# A minibinder for an alpha-D-phosphohexomutase domain protein

The target is an alpha-D-phosphohexomutase alpha/beta/alpha domain-containing protein from the Parcubacteria group; the sequence used may be just one domain.

Target sequence: MAEIFRANDIRGLYLSEINKALAFKVGEALANIFADGIVVIAHDARRGAKVLTEALVEGFQRGWKEQRKIHALKIIGLATTPMFYFFVNRFKASGGVMVTASHNPPEYNGFKIVKEGAVVLSPAIIKESIRN

Starting binder, 66 residues in three helices: HELNLTDAEAEALVKEWMGVAGAFASLLANGMNEALAEKVEAKYEKVKELMTRSTKARDLYVRLSQ

Predicted structure:
Amino acid sequence: MAEIFRANDIRGLYLSEINKALAFKVGEALANIFADGIVVIAHDARRGAKVLTEALVEGFQRGWKEQRKIHALKIIGLATTPMFYFFVNRFKASGGVMVTASHNPPEYNGFKIVKEGAVVLSPAIIKESIRN
Amino acid sequence: HELNLTDAEAEALVKEWMGVAGAFASLLANGMNEALAEKVEAKYEKVKELMTRSTKARDLYVRLSQ
């Protein structure tokens, strides 16, 4: 099977590989990883953007509900990757997730994950917690 | 509400969106100027609203981004 956990992001075919269930698990896992503070959430114009973003947010909220940390989501909506990086730094966010598959064909979607400073966070850090 | 744009209007909007994206890339590369950042952010909010409301513009942008 195609590996969706790439070096710098999660990418795959929308619905069959990248879906609501995965988005929820990504949010839930990252809630345990990101430091206290703001998390920026954005998406590009691809199919599934709204569905995946909503599930991702639900996952963050679920993961944080089980913790005693101070958190806020900044859901900025439609953005490009440079815009997303800018806002992560602008809000001094602990991290961010962008729902995108960059330049892949329209059938693809995925998640680009960054930590403070908009530094790319390898999806390997959450791969094991998601695979189960 | 869906914004029903002509093909020409959607093309113009996508070009404006790409221009805003370029402005953000420039801010990242050249460092923060607060006045310029505020201008770019304001334009982003305006153009984002239109892009979000136009299926035609979003579809066009995705095709151009491949």

The site comprises a helical stretch of the target, bearing Pro82, Met83, Tyr85, Phe86, Phe87 and Arg90, and loops that include Ala45, Ile76, Leu78 to Thr80, and His103 to Pro106.

All structures and outcomes here come from computational prediction, and binding has not been measured. Each step mutates the working design, the best binder so far, and is compared with it.

## Step 1: Glu41→Ile

Problem: Glu41, in binder helix 2, lies against target Phe86 and Phe87 and forms a salt bridge with Arg90. What does isoleucine do here?

Solution: Predicted binding is improved, and Ile41 joins the working design. It loses the salt bridge but packs against all three residues. A hydrocarbon probably suits the aromatic rings better than a carboxylate, which is costly to shield from water.

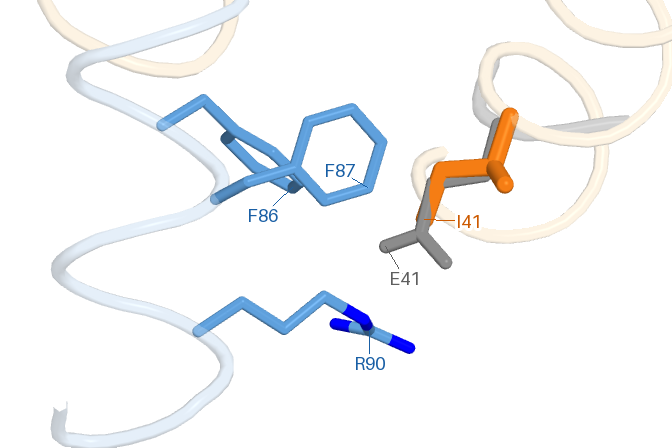
Glu41→Ile beside target Phe86, Phe87 and Arg90, with the old side chain gray, the new one orange and target residues blue. The close-ups each come from a single predicted structure, whose polar contacts are dashed; a bond that most other predictions lack is treated as absent in the text.

## Step 2: Val20→Lys/Glu34→Lys/Tyr61→Phe

Problem: Binder Val20 rests on target Met83, Glu34 pairs with target Arg90, and Tyr61 grazes target Ala45 and Thr80. How does this combination fare?

Solution: It is far inferior by the score and is discarded. No reliable binding pose emerges. Lys20 would bring charge to a nonpolar contact and Lys34 could repel Arg90, but their effects cannot be separated.

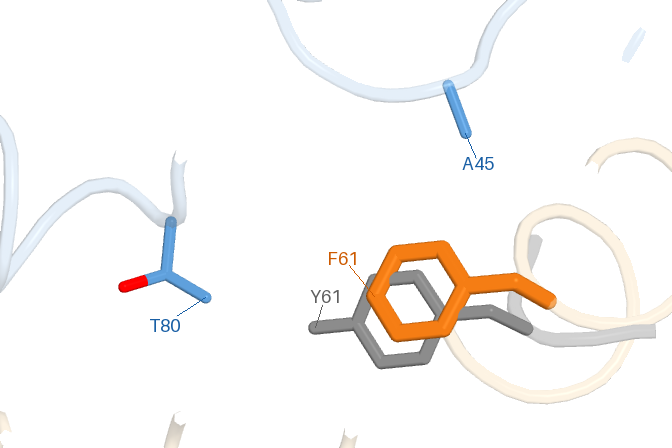
Tyr61→Phe near target Ala45 and Thr80.

## Step 3: Ser65→Thr

Problem: Ser65, in binder helix 3, makes a backbone hydrogen bond to target His103. Does an extra methyl group matter?

Solution: Predicted binding is essentially unchanged, so serine stays. Thr65 makes the same bond, as is plausible for an interaction through the backbone.

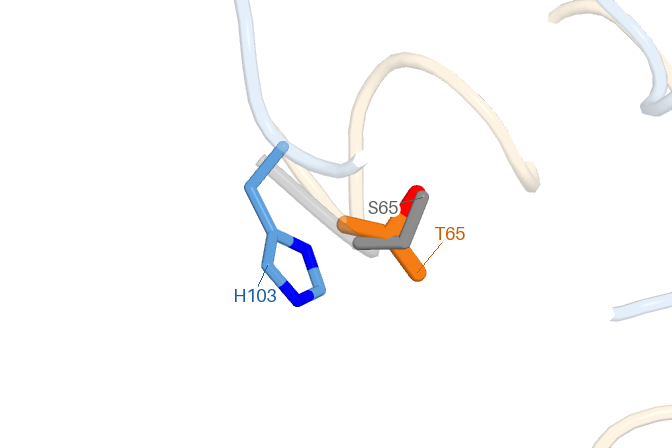
Ser65→Thr beside target His103.

## Step 4: Val20→Tyr

Problem: Val20, in binder helix 1, touches target Met83. What follows from substituting an aromatic ring?

Solution: The mutation is predicted to weaken binding greatly and is dropped. Tyr20 finds no stable contact. Binder Trp17 loses target Met83, while binder Tyr44 loses target Phe87 and its hydrogen bond to Ile76. Despite some gains elsewhere, the ring seems too bulky for its neighbors.

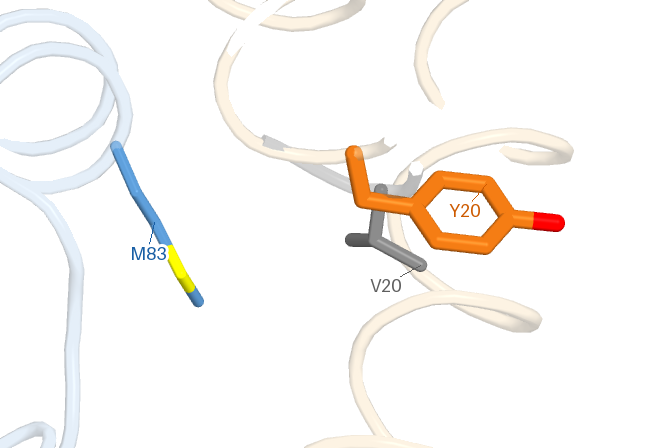
Val20→Tyr near target Met83.

## Step 5: Thr52→Ser

Problem: Thr52, in binder helix 2, only brushes target Leu78. What happens without its methyl group?

Solution: The score is about level, and threonine remains. Ser52 brushes Leu78 just as lightly, suggesting that the methyl contributes little.

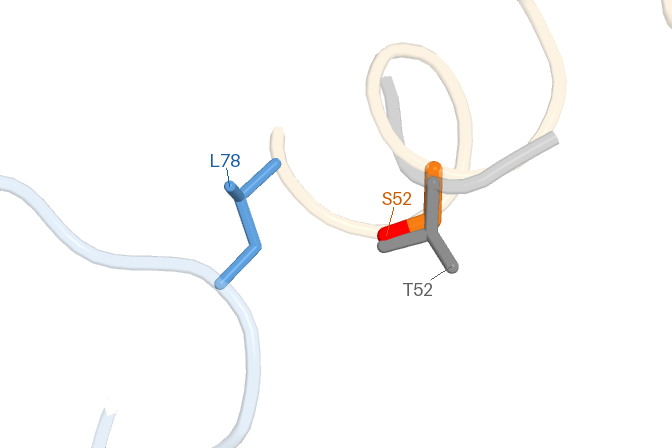
Thr52→Ser near target Leu78.

## Step 6: Trp17→Tyr/Phe24→Lys/Arg58→Lys

Problem: In the binder, Trp17 covers target Leu78, Ala79, Thr80 and Met83; Phe24 meets target Met83, Phe86 and Phe87; and Arg58 touches target Ala45. What is the effect of replacing all three?

Solution: Predicted binding is sharply reduced, and the set is rejected. The model cannot place the binder with confidence. Shrinking one ring and exchanging another for a charge probably undermines the hydrophobic interface, though no mutation can be blamed individually.

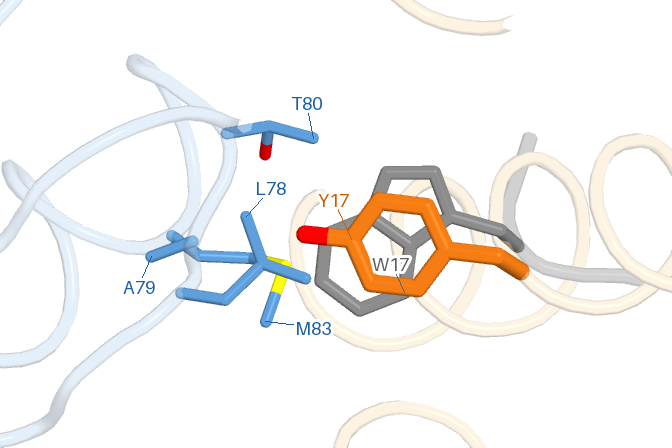
Trp17→Tyr beside target Leu78, Ala79, Thr80 and Met83.

## Step 7: Phe24→Tyr

Problem: Phe24, in binder helix 1, sits among target Met83, Phe86 and Phe87. What does a hydroxyl on its ring do?

Solution: The variant is inferior by the score, so phenylalanine stays. Tyr24 keeps those contacts and also reaches target Pro82, so lost packing is not the explanation. The hydroxyl may be buried without a hydrogen-bond partner.

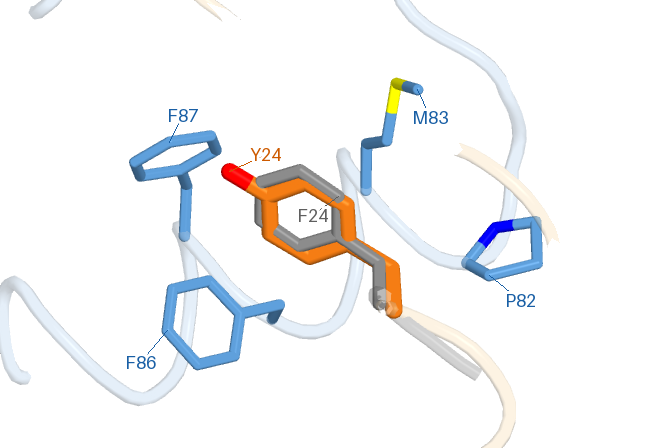
Phe24→Tyr among target Pro82, Met83, Phe86 and Phe87.

## Step 8: Thr52→Asn/Tyr61→Phe/Arg63→Tyr

Problem: Binder Thr52 skims target Leu78. In binder helix 3, Tyr61 skims target Ala45 and Thr80, while Arg63 has no lasting contact. How do these mutations perform together?

Solution: They are predicted to strengthen binding, and all three enter the working design. Asn52 now packs against Leu78 and Phe61 against Thr80, while Tyr63 makes no stable contact. Closer packing may explain the gain, but the credit belongs to the set. Phe61 also appeared in step 2, so it evidently does not ruin the interface by itself.

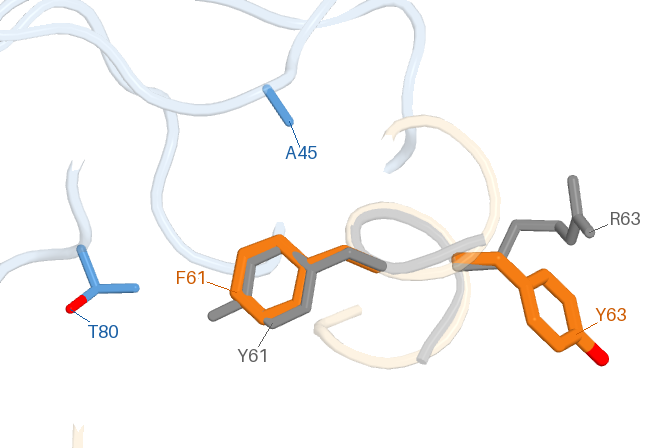
Tyr61→Phe and Arg63→Tyr, with target Ala45 and Thr80.

## Step 9: Glu16→Ala

Problem: Glu16, in binder helix 1, has no persistent target contact. Does trimming it to alanine matter?

Solution: Predicted binding is effectively unchanged, and the mutation is not kept. Ala16 is likewise out of contact. A salt bridge appears between binder Glu38 and target Arg90, without evident benefit.

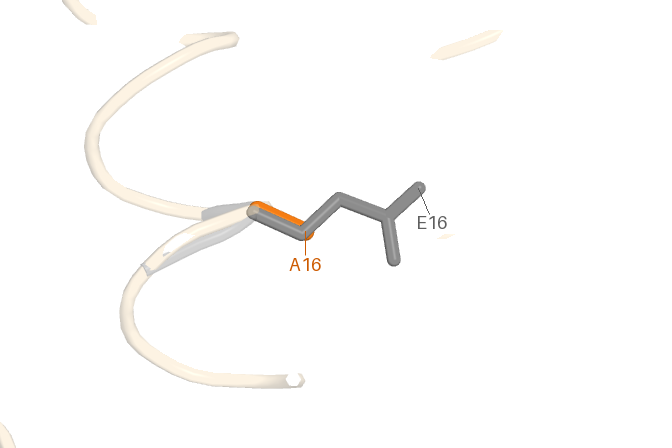
Glu16→Ala, with no target residue close enough to draw.

## Step 10: Lys43→Arg

Problem: Lys43, in binder helix 2, does not steadily touch the target. How does arginine compare?

Solution: The two are about equal by the score, so lysine stays. Arg43 preserves the charge and gains no contact, which probably leaves the interface undisturbed.

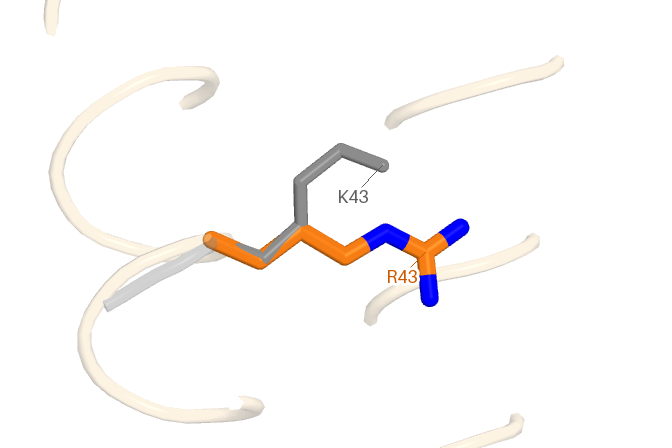
Lys43→Arg, with no target residue near enough to show.

## Step 11: Val20→Tyr

Problem: Binder Val20 still rests on target Met83. How does tyrosine fare now that the step 8 mutations are present?

Solution: Predicted binding is again greatly reduced, and valine is retained. Tyr20 has no lasting contact, binder Tyr44 again loses its bond to target Ile76, and binder Phe61 comes off target Thr80. The repetition supports the idea that space here is tight.

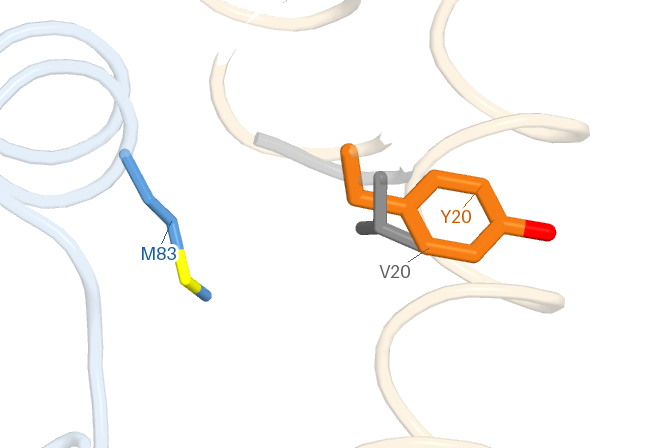
Val20→Tyr near target Met83.

## Step 12: Ala21→Ser

Problem: Ala21, in binder helix 1, packs against target Thr80. What does adding a hydroxyl do here?

Solution: The variant is superior by the score and becomes the working design. Ser21 keeps the packing and adds a hydrogen bond to Thr80, although binder Met32 loses touch with target Phe86. This hydroxyl has a polar partner, which likely explains the benefit.

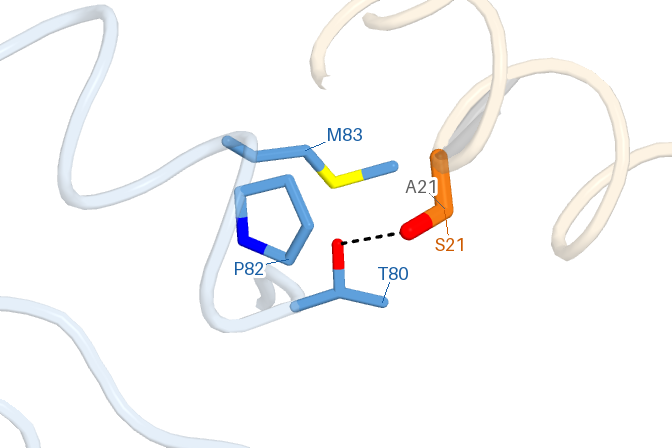
Ala21→Ser beside target Thr80, Pro82 and Met83.

## Step 13: Glu38→Asn/Ile41→Leu/Phe61→Trp

Problem: Binder Glu38 grazes target Arg90, Ile41 contacts target Phe86, Phe87 and Arg90, and Phe61 lies on target Thr80. What is the net effect of these replacements?

Solution: Predicted binding is about the same, and the working design stands. Asn38 hydrogen-bonds to Arg90, while Leu41 loses Arg90 but keeps both rings. Trp61 spreads across target Asp44, Ala45, Leu78 and Thr80. Gains and losses may cancel, or each may be small.

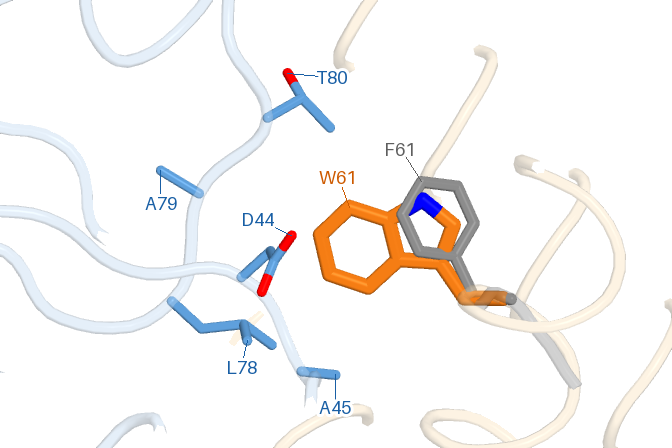
Phe61→Trp with target Asp44, Ala45, Leu78, Ala79 and Thr80.

## Step 14: Ser21→Glu/Asn52→Ser/Ser65→Arg

Problem: Binder Ser21 hydrogen-bonds to target Thr80, Asn52 meets target Leu78, and Ser65 has its backbone bond to target His103. How does the design respond?

Solution: The score hardly moves, and none of the mutations is adopted. Glu21 keeps the Thr80 bond and reaches target Pro82. Arg65 keeps its bond and adds packing on His103, whereas Ser52 only brushes Leu78. Preserving both hydrogen bonds may be why the set is tolerated.

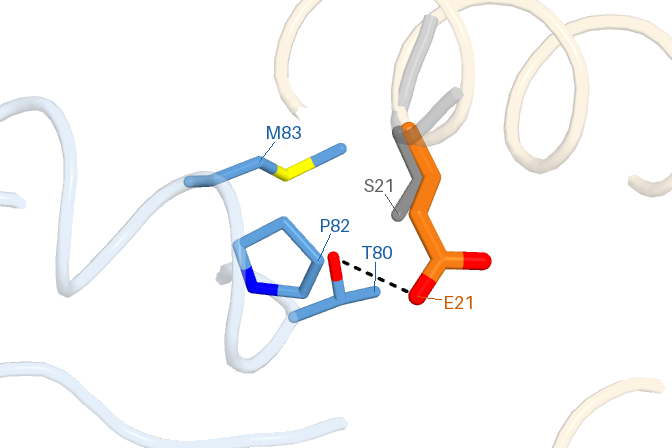
Ser21→Glu beside target Thr80, Pro82 and Met83.

## Step 15: Trp17→Asp/Glu38→Arg/Asn52→Asp

Problem: Binder Trp17 spans target Leu78 to Thr80 and Met83, Glu38 lies just within reach of target Arg90, and Asn52 touches target Leu78. What do these charged substitutions do?

Solution: They are predicted to weaken binding severely and are discarded. No trustworthy pose remains. Losing the broad tryptophan ring is a plausible cause, but Arg38 near Arg90 and Asp52 near Leu78 could also contribute.

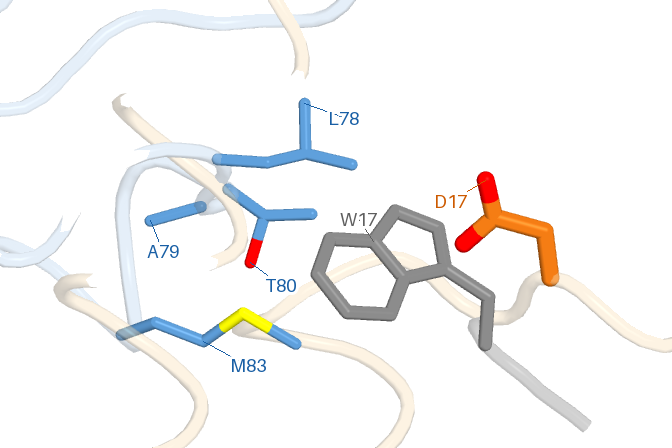
Trp17→Asp, laid onto the earlier design's pose, with target Leu78, Ala79, Thr80 and Met83.

## Step 16: Ala37→Thr/Glu38→Leu/Tyr44→Asp

Problem: In binder helix 2, Ala37 lightly touches target Phe86 and Arg90, and Glu38 grazes Arg90. Tyr44 hydrogen-bonds to the target backbone at Ile76 and Leu78 and packs against Met83 and Phe87. How does this trio fare?

Solution: It is far inferior by the score and is not carried forward. The binder's placement becomes uncertain. Aspartate probably cannot match tyrosine's reach or packing, though that mutation is not tested alone.

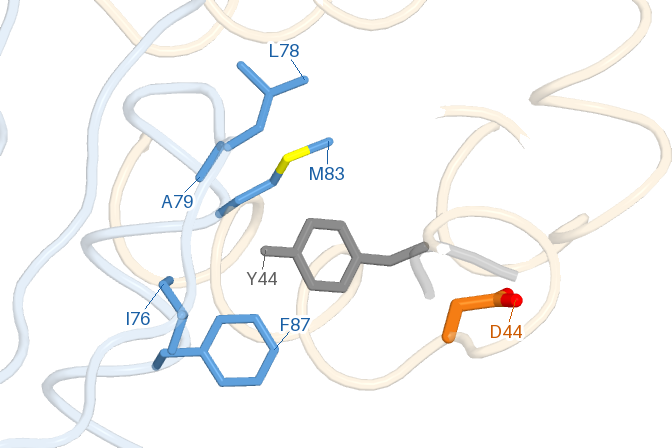
Tyr44→Asp, laid onto the earlier design's pose, with target Ile76, Leu78, Ala79, Met83 and Phe87.

## The final design

The best design is the one from step 12, carrying Ala21→Ser/Glu41→Ile/Thr52→Asn/Tyr61→Phe/Arg63→Tyr. Its predicted binding is much improved over the start, and its interface is modelled with confidence.

Final sequence: HELNLTDAEAEALVKEWMGVSGAFASLLANGMNEALAEKVIAKYEKVKELMNRSTKARDLFVYLSQ

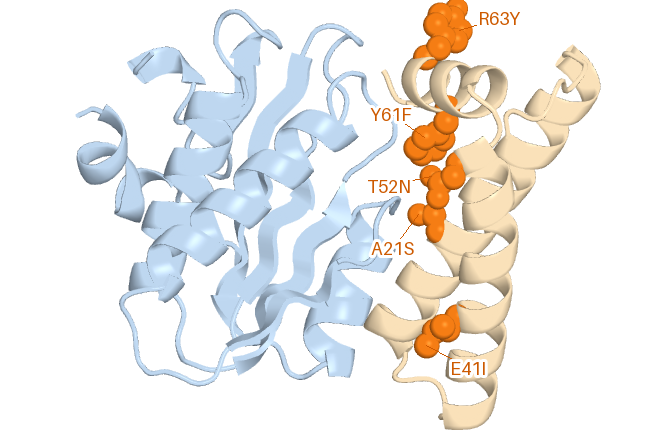
The final complex, with the target pale blue, the binder pale orange and side chains that differ from the start as orange spheres.

## What this target wants from a binder

The predictions favor nonpolar coverage of target Met83, Phe86 and Phe87, with compact valine at binder position 20, phenylalanine at 24 and an aliphatic residue such as isoleucine at 41. Binder Trp17 and Tyr44 link this patch to the target's Leu78 loop and appear worth preserving, although both were changed only in combinations. Binder Leu27 and Leu28, never varied, add coverage of Phe86.

Polar groups are favored where they have partners: binder Ser21 with target Thr80, binder Tyr44 and Lys48 with the target backbone, and probably binder Glu34 with target Arg90. Phenylalanine or tryptophan can fit at binder position 61, while positions 16, 43, 52 and 65 tolerate some variation.

The predictions argue against a bulky ring at binder position 20, a hydroxyl on the ring at 24 and, less directly, charged replacements at 17, 20, 24 or 44. Extra contacts alone do not ensure stronger predicted binding.